Researcher: A cysteine set among glutamates marks this mostly helical site on a DUF3895 domain-containing protein from Bacillaceae.

The target sequence is: MGQISFEDLFAEQAKEKRESTPTPLYKEILALIESEISSALEICECLIESGQVSNERYSSNKPKAYPKICSLLDEMVQQGNVIFIADKNKKDRIYRLNKK

The binder, a nanobody, starts as: QVQLQESGGGLVQAGGSLRLTCALSERRLIRYVLGWFRQPPGKEREFVASLAGYSGRTHYTDSVKGRFTISRDNAENTLYLQMNSLKTEDTAVYYCAAVRILRYRNYDDFEYWGQGTQVTVSS

Predicted starting complex, target first:
């Protein structure tokens, strides 16, 4: 009968911490939210302007990065760091920092 | 709605320096692209410099590059234009301007404007 050693538990915790470490883009999005930028479109435009995401756009001029940015924001909502407020006119998702 | 007010203009000899200041009502400049424009006598208003609030990235029109520096002070909600090695062709009314990053695509998109401050460079 195998037993889980202290070192195995420690390695699993370190692995989980390492795998849950936010990507550079995740950290930048959170920093923008902390700076009271609530619009996912506005976050996209900041990241495009700084060169951190592509300036590719749909014919509507909406950034192609928008779904990815929204996915990261929704992940932050699931983790309890951010709150989803609304999808303004079904074209711009609005978020704010979760003040616990 | 952002309100902008320029100051620091005046009369200066060619080769001299001036520092323009723009007070903004908006406290969170990070969400804006900020800019300076100028209108020389008898000419249309033209772009001088811009500063992106989030990245801090700057752009300058060719005629001022190396001589003018755009900068900001977030604690004071101010935008600056340091003008060195001034030339008579720099004579103009200078305007500060701002646009939400969400709406910014080019220099024609600036939404909020100050009243302007006169800079006169004498030979």
């Amino acid at each position: 009968m195998g037993q889980i050693s202290f070192e195995d538990l420690f390695a699993e915790q370190a692995k989980e911490k390492r795998e849950s470490t936010p990507t550079p883009l995740y950290k930048e999005i959170l920093a923008l939210i902390e700076s009271e930028i609530s619009s996912a479109l506005e976050i996209c435009e900041c990241l495009i302007e700084s060169g951190q995401v592509s300036n590719e756009r749909y014919s509507s001029n909406k950034p192609k990065a928008y779904p990815k940015i929204c996915s990261l924001l929704d992940e932050m909502v699931q983790q309890g760091n951010v709150i989803f407020i609304a999808d303004k006119n079904k074209k711009d998702r609005i978020y704010r920092l979760n003040k616990k | 709605q952002v309100q902008l007010q320029e100051s620091g203009g005046g009369l200066v000899q060619a080769g001299g320096s001036l520092r323009l200041t723009c007070a903004l009502s908006e406290r969170r400049l990070i969400r804006y692209v900020l800019g300076w424009f100028r209108q020389p006598p008898g000419k249309e208003r033209e772009f001088v410099a811009s500063l992106a609030g989030y990245s801090g990235r700057t752009h300058y029109t060719d005629s001022v590059k190396g001589r003018f520096t755009i900068s900001r002070d977030n604690a004071e909600n101010t935008l600056y234009l340091q003008m060195n090695s001034l030339k008579t062709e720099d004579t103009a009314v200078y305007y500060c301007a701002a646009v939400r990053i969400l709406r910014y695509r080019n220099y024609d998109d600036f939404e909020y404007w100050g009243q302007g401050t006169q800079v006169t460079v004498s030979s």

Modeller: Every structure and binding effect here is predicted by computation, not measured in a laboratory. Residues are numbered sequentially along each chain, without an antibody scheme, and swaps are always in the binder.

Researcher: What does Tyr54Val do in CDR2?

Modeller: Predicted affinity decreases sharply, so the starting design remains the parent, the best so far. The tyrosine lies against target Leu32, Cys46, Leu47 and Ser50 and hydrogen-bonds to Glu28 and Gln52. Valine, short and without a hydroxyl, reaches only Cys46, and the nanobody shifts.

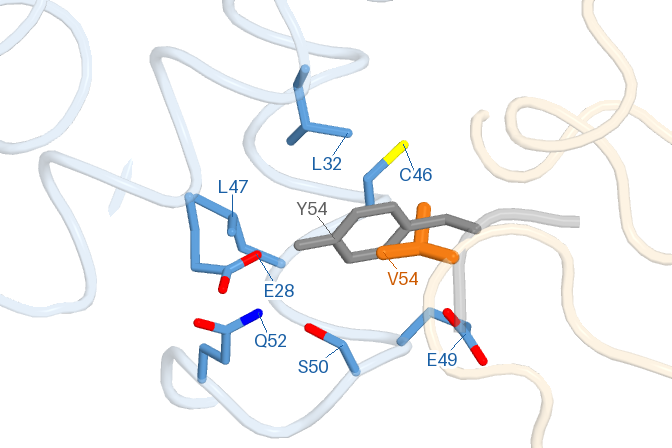
Tyr54Val, with the old side chain gray, the new one orange, and target residues including Glu28, Cys46 and Gln52 blue. Throughout, dashed lines are the polar contacts of just the one model drawn; a bond that most other predictions lack is treated as absent in the text.

Researcher: And Arg100His, in CDR3?

Modeller: It is computed to be favorable and becomes the parent. Arginine's salt bridge to target Glu42 gives way to histidine resting against that residue, while binder Arg31 stops packing there. These contacts don't readily explain the gain.

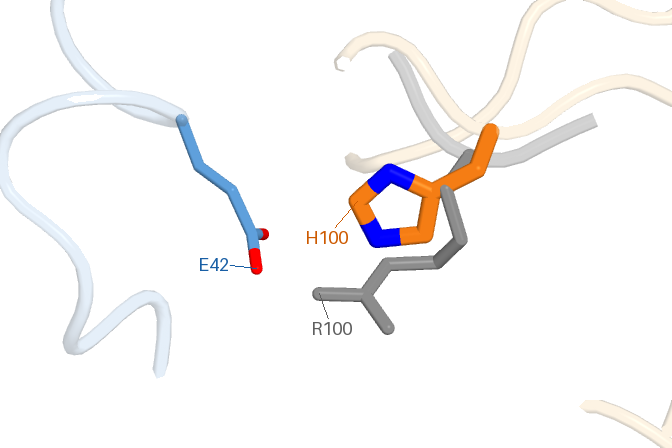
Arg100His beside target Glu42.

Researcher: What about Tyr107Pro, further along CDR3?

Modeller: Predicted affinity is essentially unchanged, and the parent stays. Neither residue makes lasting contact with the target, which probably explains why so drastic a change is tolerated.

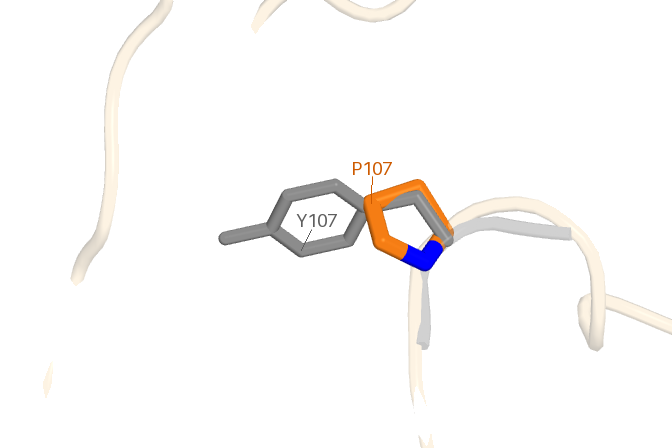
Tyr107Pro, with no target residue near enough to draw.

Researcher: How does Ile101Leu + Leu102Gly fare in the same loop?

Modeller: That design is inferior by the score. Leucine at 101 keeps isoleucine's contacts with target Glu45, Cys46 and Glu49 but misses Glu42. Glycine at 102, having no side chain, gives up target Leu41 and Glu42 and only grazes Glu45 and Asn61. Binder Arg105 also loses its salt bridge to Glu45. Lost packing is a likely cause, though neither swap can be singled out.

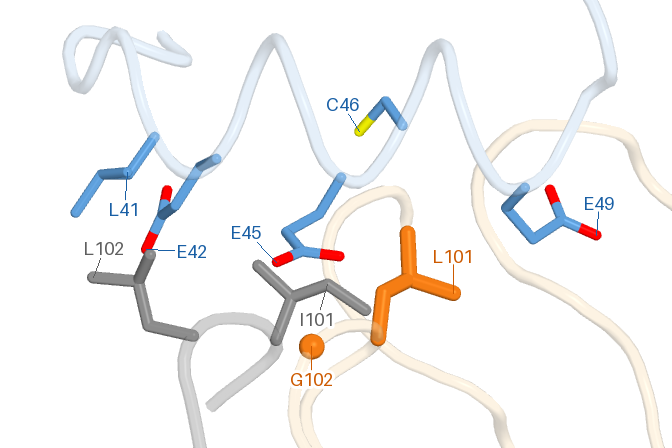
Ile101Leu + Leu102Gly with target Leu41, Glu42, Glu45, Cys46 and Glu49.

Researcher: What happens with Tyr54Lys?

Modeller: There is a large decrease in predicted affinity. The nanobody cannot be placed reliably, so lysine's contacts are unknown. Even near target Glu28, a flexible, positive chain seems a poor substitute for a ring that both packs and hydrogen-bonds.

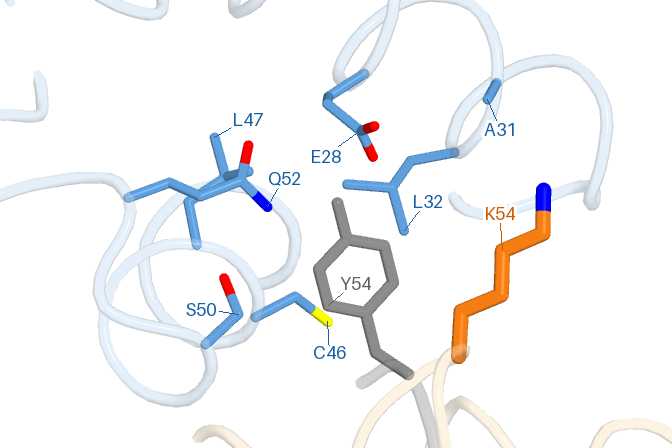
Tyr54Lys laid onto the parent's pose, with target residues including Glu28, Leu32 and Gln52.

Researcher: And Tyr54Ala + Ile101Val?

Modeller: The pair is computed to be strongly unfavorable, with no trustworthy binding arrangement. Both swaps shrink side chains that touch target Cys46 in the parent. Losing the tyrosine would fit the other results at 54, but valine's share is unresolved.

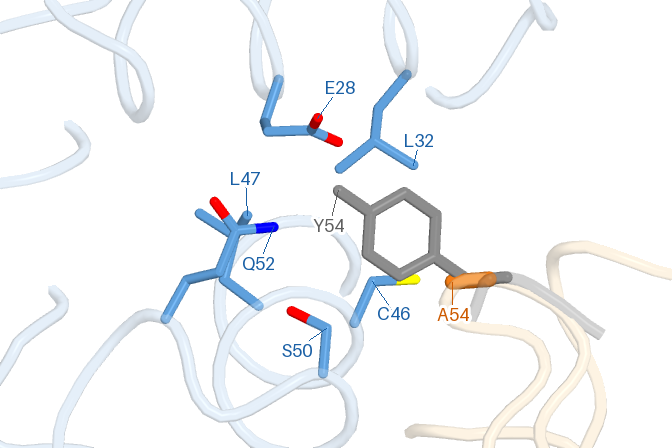
Tyr54Ala with target Glu28, Leu32, Cys46, Leu47, Ser50 and Gln52.

Researcher: What comes of Arg28Asn + His100Asn, in CDR1 and CDR3?

Modeller: Predicted affinity increases, and both swaps pass into the new parent. The hydrogen bond from position 28 moves from the backbone of target Glu36 to that of Ser35. Asn100 hydrogen-bonds to target Glu42, where histidine only packs. Binder Arg31 gains a bond to the Glu36 backbone and regains its packing against Glu42, though binder Ile30 leaves target Leu32. The compact amides may allow a better polar network, but the credit belongs to the pair.

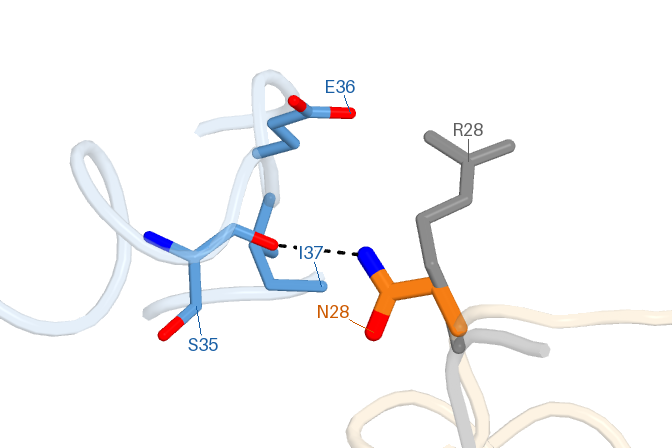
Arg28Asn beside target Ser35, Glu36 and Ile37.

Researcher: How does Asn100Ser + Ile101Val compare with that parent?

Modeller: By the score, it is inferior. The shorter serine loses the hydrogen bond and scarcely reaches target Glu42. Where this parent's isoleucine touches target Glu45 and Glu49, valine meets Glu42, Glu45 and Cys46, and the binder moves. Either shortening could be responsible.

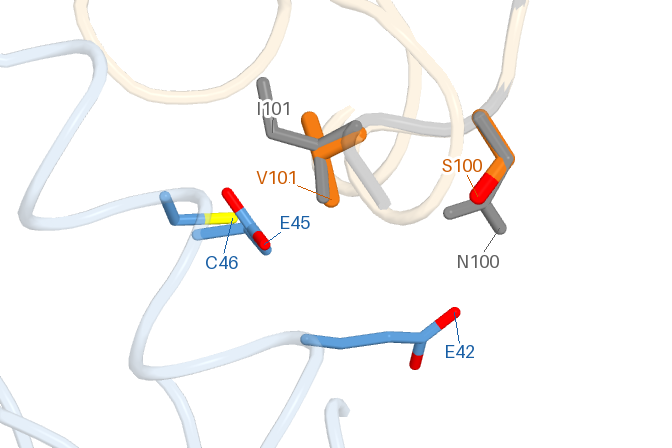
Asn100Ser + Ile101Val with target Glu42, Glu45 and Cys46, the parent laid onto the new pose.

Researcher: What about Arg105Lys, in CDR3?

Modeller: The design is about level by the score and is not carried forward. Arginine forms a salt bridge with target Glu45 but sits near the target's positive Arg57. Lysine merely brushes target Asn61, so the lost attraction and lost repulsion may cancel.

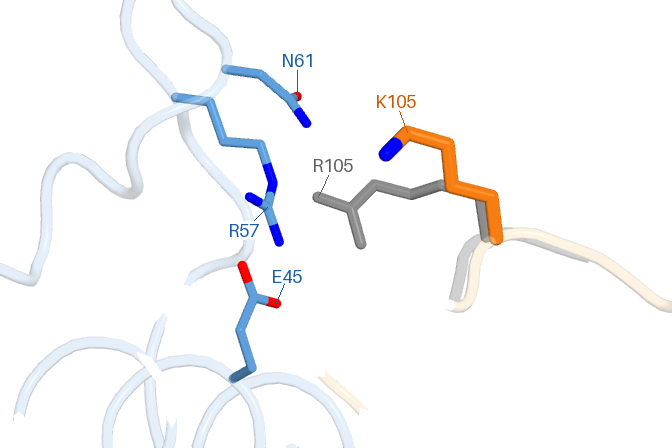
Arg105Lys with target Glu45, Arg57 and Asn61.

Researcher: And Leu102Tyr?

Modeller: Predicted affinity decreases greatly. Leucine fits against target Leu41 and Glu42, whereas tyrosine lies against Glu45 instead. The longer, rigid ring apparently cannot use leucine's spot.

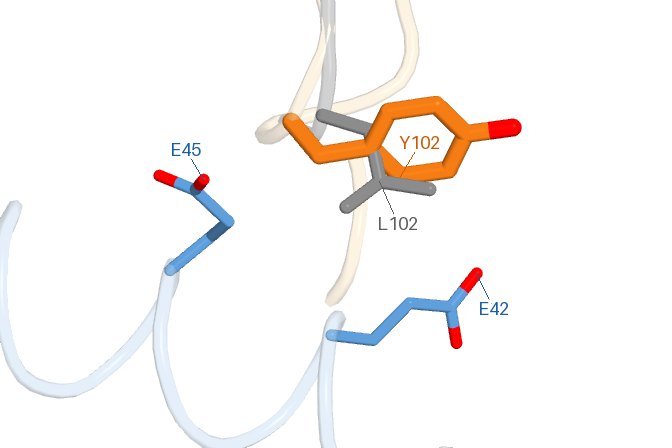
Leu102Tyr with target Glu42 and Glu45, the parent laid onto the new pose.

Researcher: What does Arg31Leu + Arg57Lys do, across CDR1 and CDR2?

Modeller: It is computed to be unfavorable. Leucine preserves the packing against target Ile37 and Glu42 but cannot make the Glu42 salt bridge or the bond to the Glu36 backbone. Binder Lys57 keeps the hydrogen bond to the backbone of target Glu49 but loses the salt bridge there. Binder Asn100's bond to Glu42 goes too. Together, these polar losses plausibly explain the result.

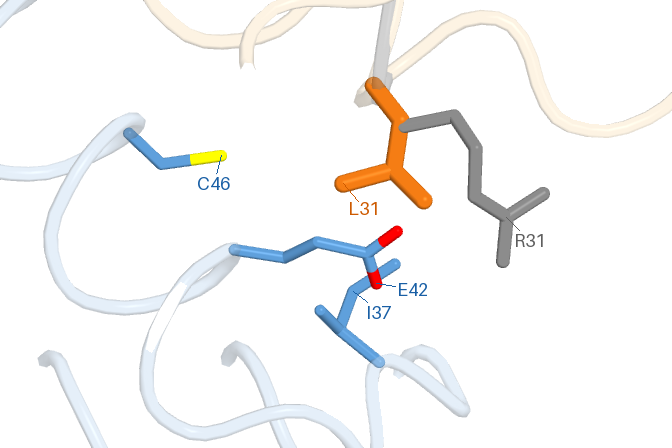
Arg31Leu with target Ile37, Glu42 and Cys46, the parent laid onto the new pose.

Researcher: How about Ser55His, in CDR2?

Modeller: That design is far inferior by the score, and its placement is uncertain. Serine hydrogen-bonds to target Glu49 while tucked against Ser50. A histidine ring may be too bulky for such a close approach.

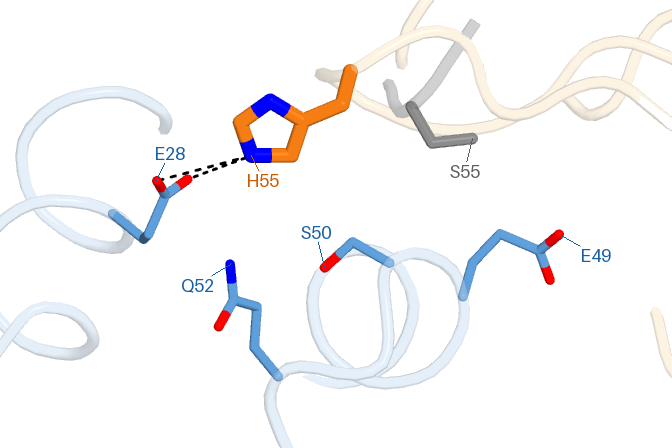
Ser55His with target Glu28, Glu49, Ser50 and Gln52.

Researcher: And Ala52Asn, in that loop?

Modeller: Predicted affinity decreases. Both residues touch target Glu49, but with asparagine, binder Tyr54 loses contact with target Leu47 and Ser50, and binder Arg31 loses its bond to the backbone of target Glu36. The extra bulk seems to disturb the fit elsewhere.

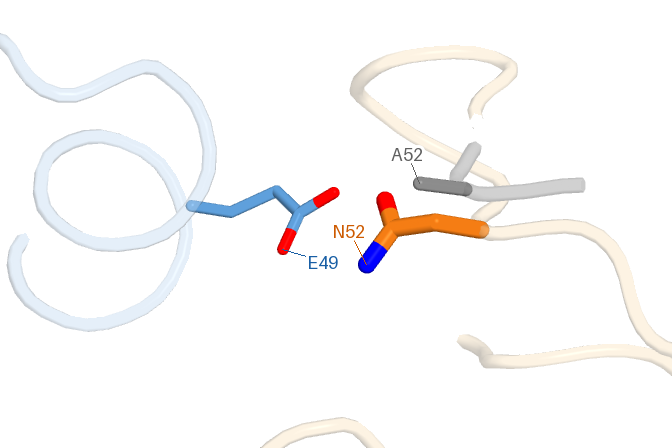
Ala52Asn beside target Glu49.

Researcher: What is the result of Ala52Glu + Leu102Asn?

Modeller: It is computed to be highly unfavorable, and no dependable pose emerges. Glutamate could be repelled by target Glu49, which alanine touches, and polar asparagine may not replace leucine against target Leu41 and Glu42. The two effects cannot be separated.

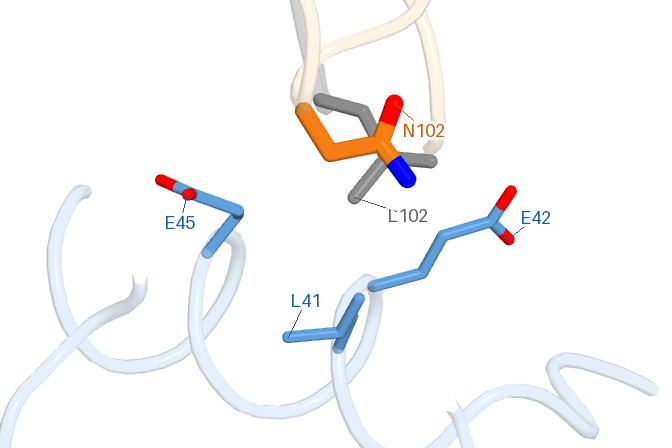
Leu102Asn with target Leu41, Glu42 and Glu45.

Researcher: What about Ile30Thr, in CDR1?

Modeller: Predicted affinity holds about steady, and the parent is kept. Threonine, branched like isoleucine, still rests on target Ile37, which seems to suffice. Meanwhile binder Arg57 trades its salt bridge with target Glu49 for contact with Ser50.

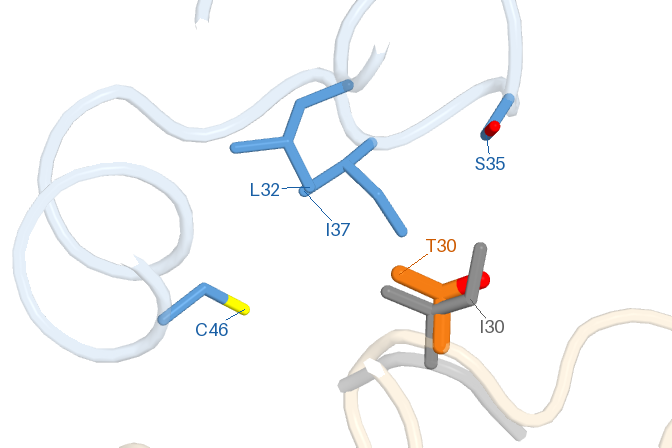
Ile30Thr with target Leu32, Ser35, Ile37 and Cys46.

Researcher: And Leu102Asp?

Modeller: Predicted affinity decreases steeply. Aspartate gives up target Leu41 and Glu42 and hardly meets Glu45. The nanobody shifts, its Tyr54 losing target Leu47 and Gln52, and its Arg57 the salt bridge to Glu49. Charge repulsion may contribute, but uncharged tyrosine also fares badly here, so losing leucine's fit is the likely common cause.

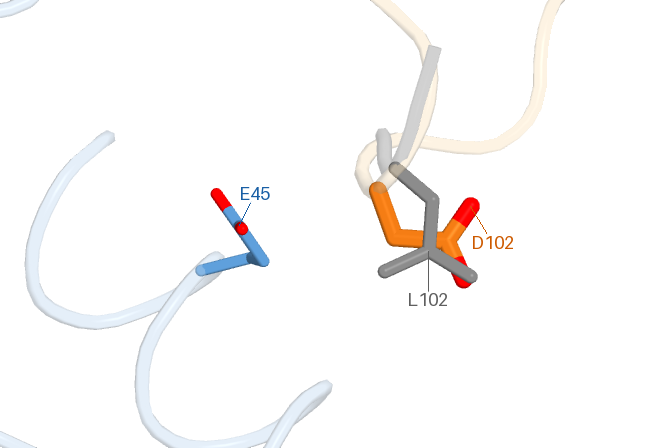
Leu102Asp with target Glu45, the parent laid onto the new pose.

Researcher: Which design is best overall?

Modeller: The one carrying Arg28Asn + Arg100Asn relative to the start. It is far superior to the starting design by the score, and its interface is predicted with moderate confidence.

Its sequence is: QVQLQESGGGLVQAGGSLRLTCALSERNLIRYVLGWFRQPPGKEREFVASLAGYSGRTHYTDSVKGRFTISRDNAENTLYLQMNSLKTEDTAVYYCAAVNILRYRNYDDFEYWGQGTQVTVSS

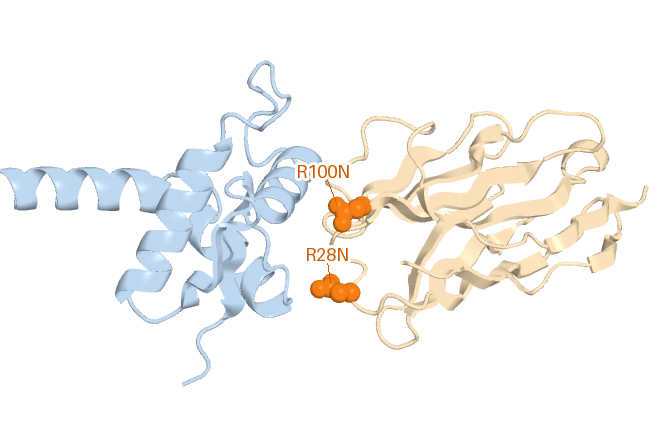
The final complex, target pale blue and binder pale orange, with the Arg28Asn + Arg100Asn side chains as orange spheres.

Researcher: So what does this target want from a binder?

Modeller: The predictions favor two anchors on the binder: tyrosine at 54, packing around target Cys46 while hydrogen-bonding to Glu28 and Gln52, and leucine at 102, against target Leu41 and Glu42. Near target Glu49 they prefer small residues, alanine at 52 and serine at 55. On the evidence of paired swaps, they also favor asparagines at 28 and 100 for hydrogen bonds, isoleucine at 101 for packing, and arginines at 31 and 57 for salt bridges. Binder positions 30, 105 and 107 each tolerate the swap tried.

They disfavor replacing the ring at 54, enlarging 52 or 55, and putting tyrosine or an acid at 102. Although the site is acidic, more positive charge does not reliably increase predicted affinity; shape and well-placed hydrogen bonds appear to matter more.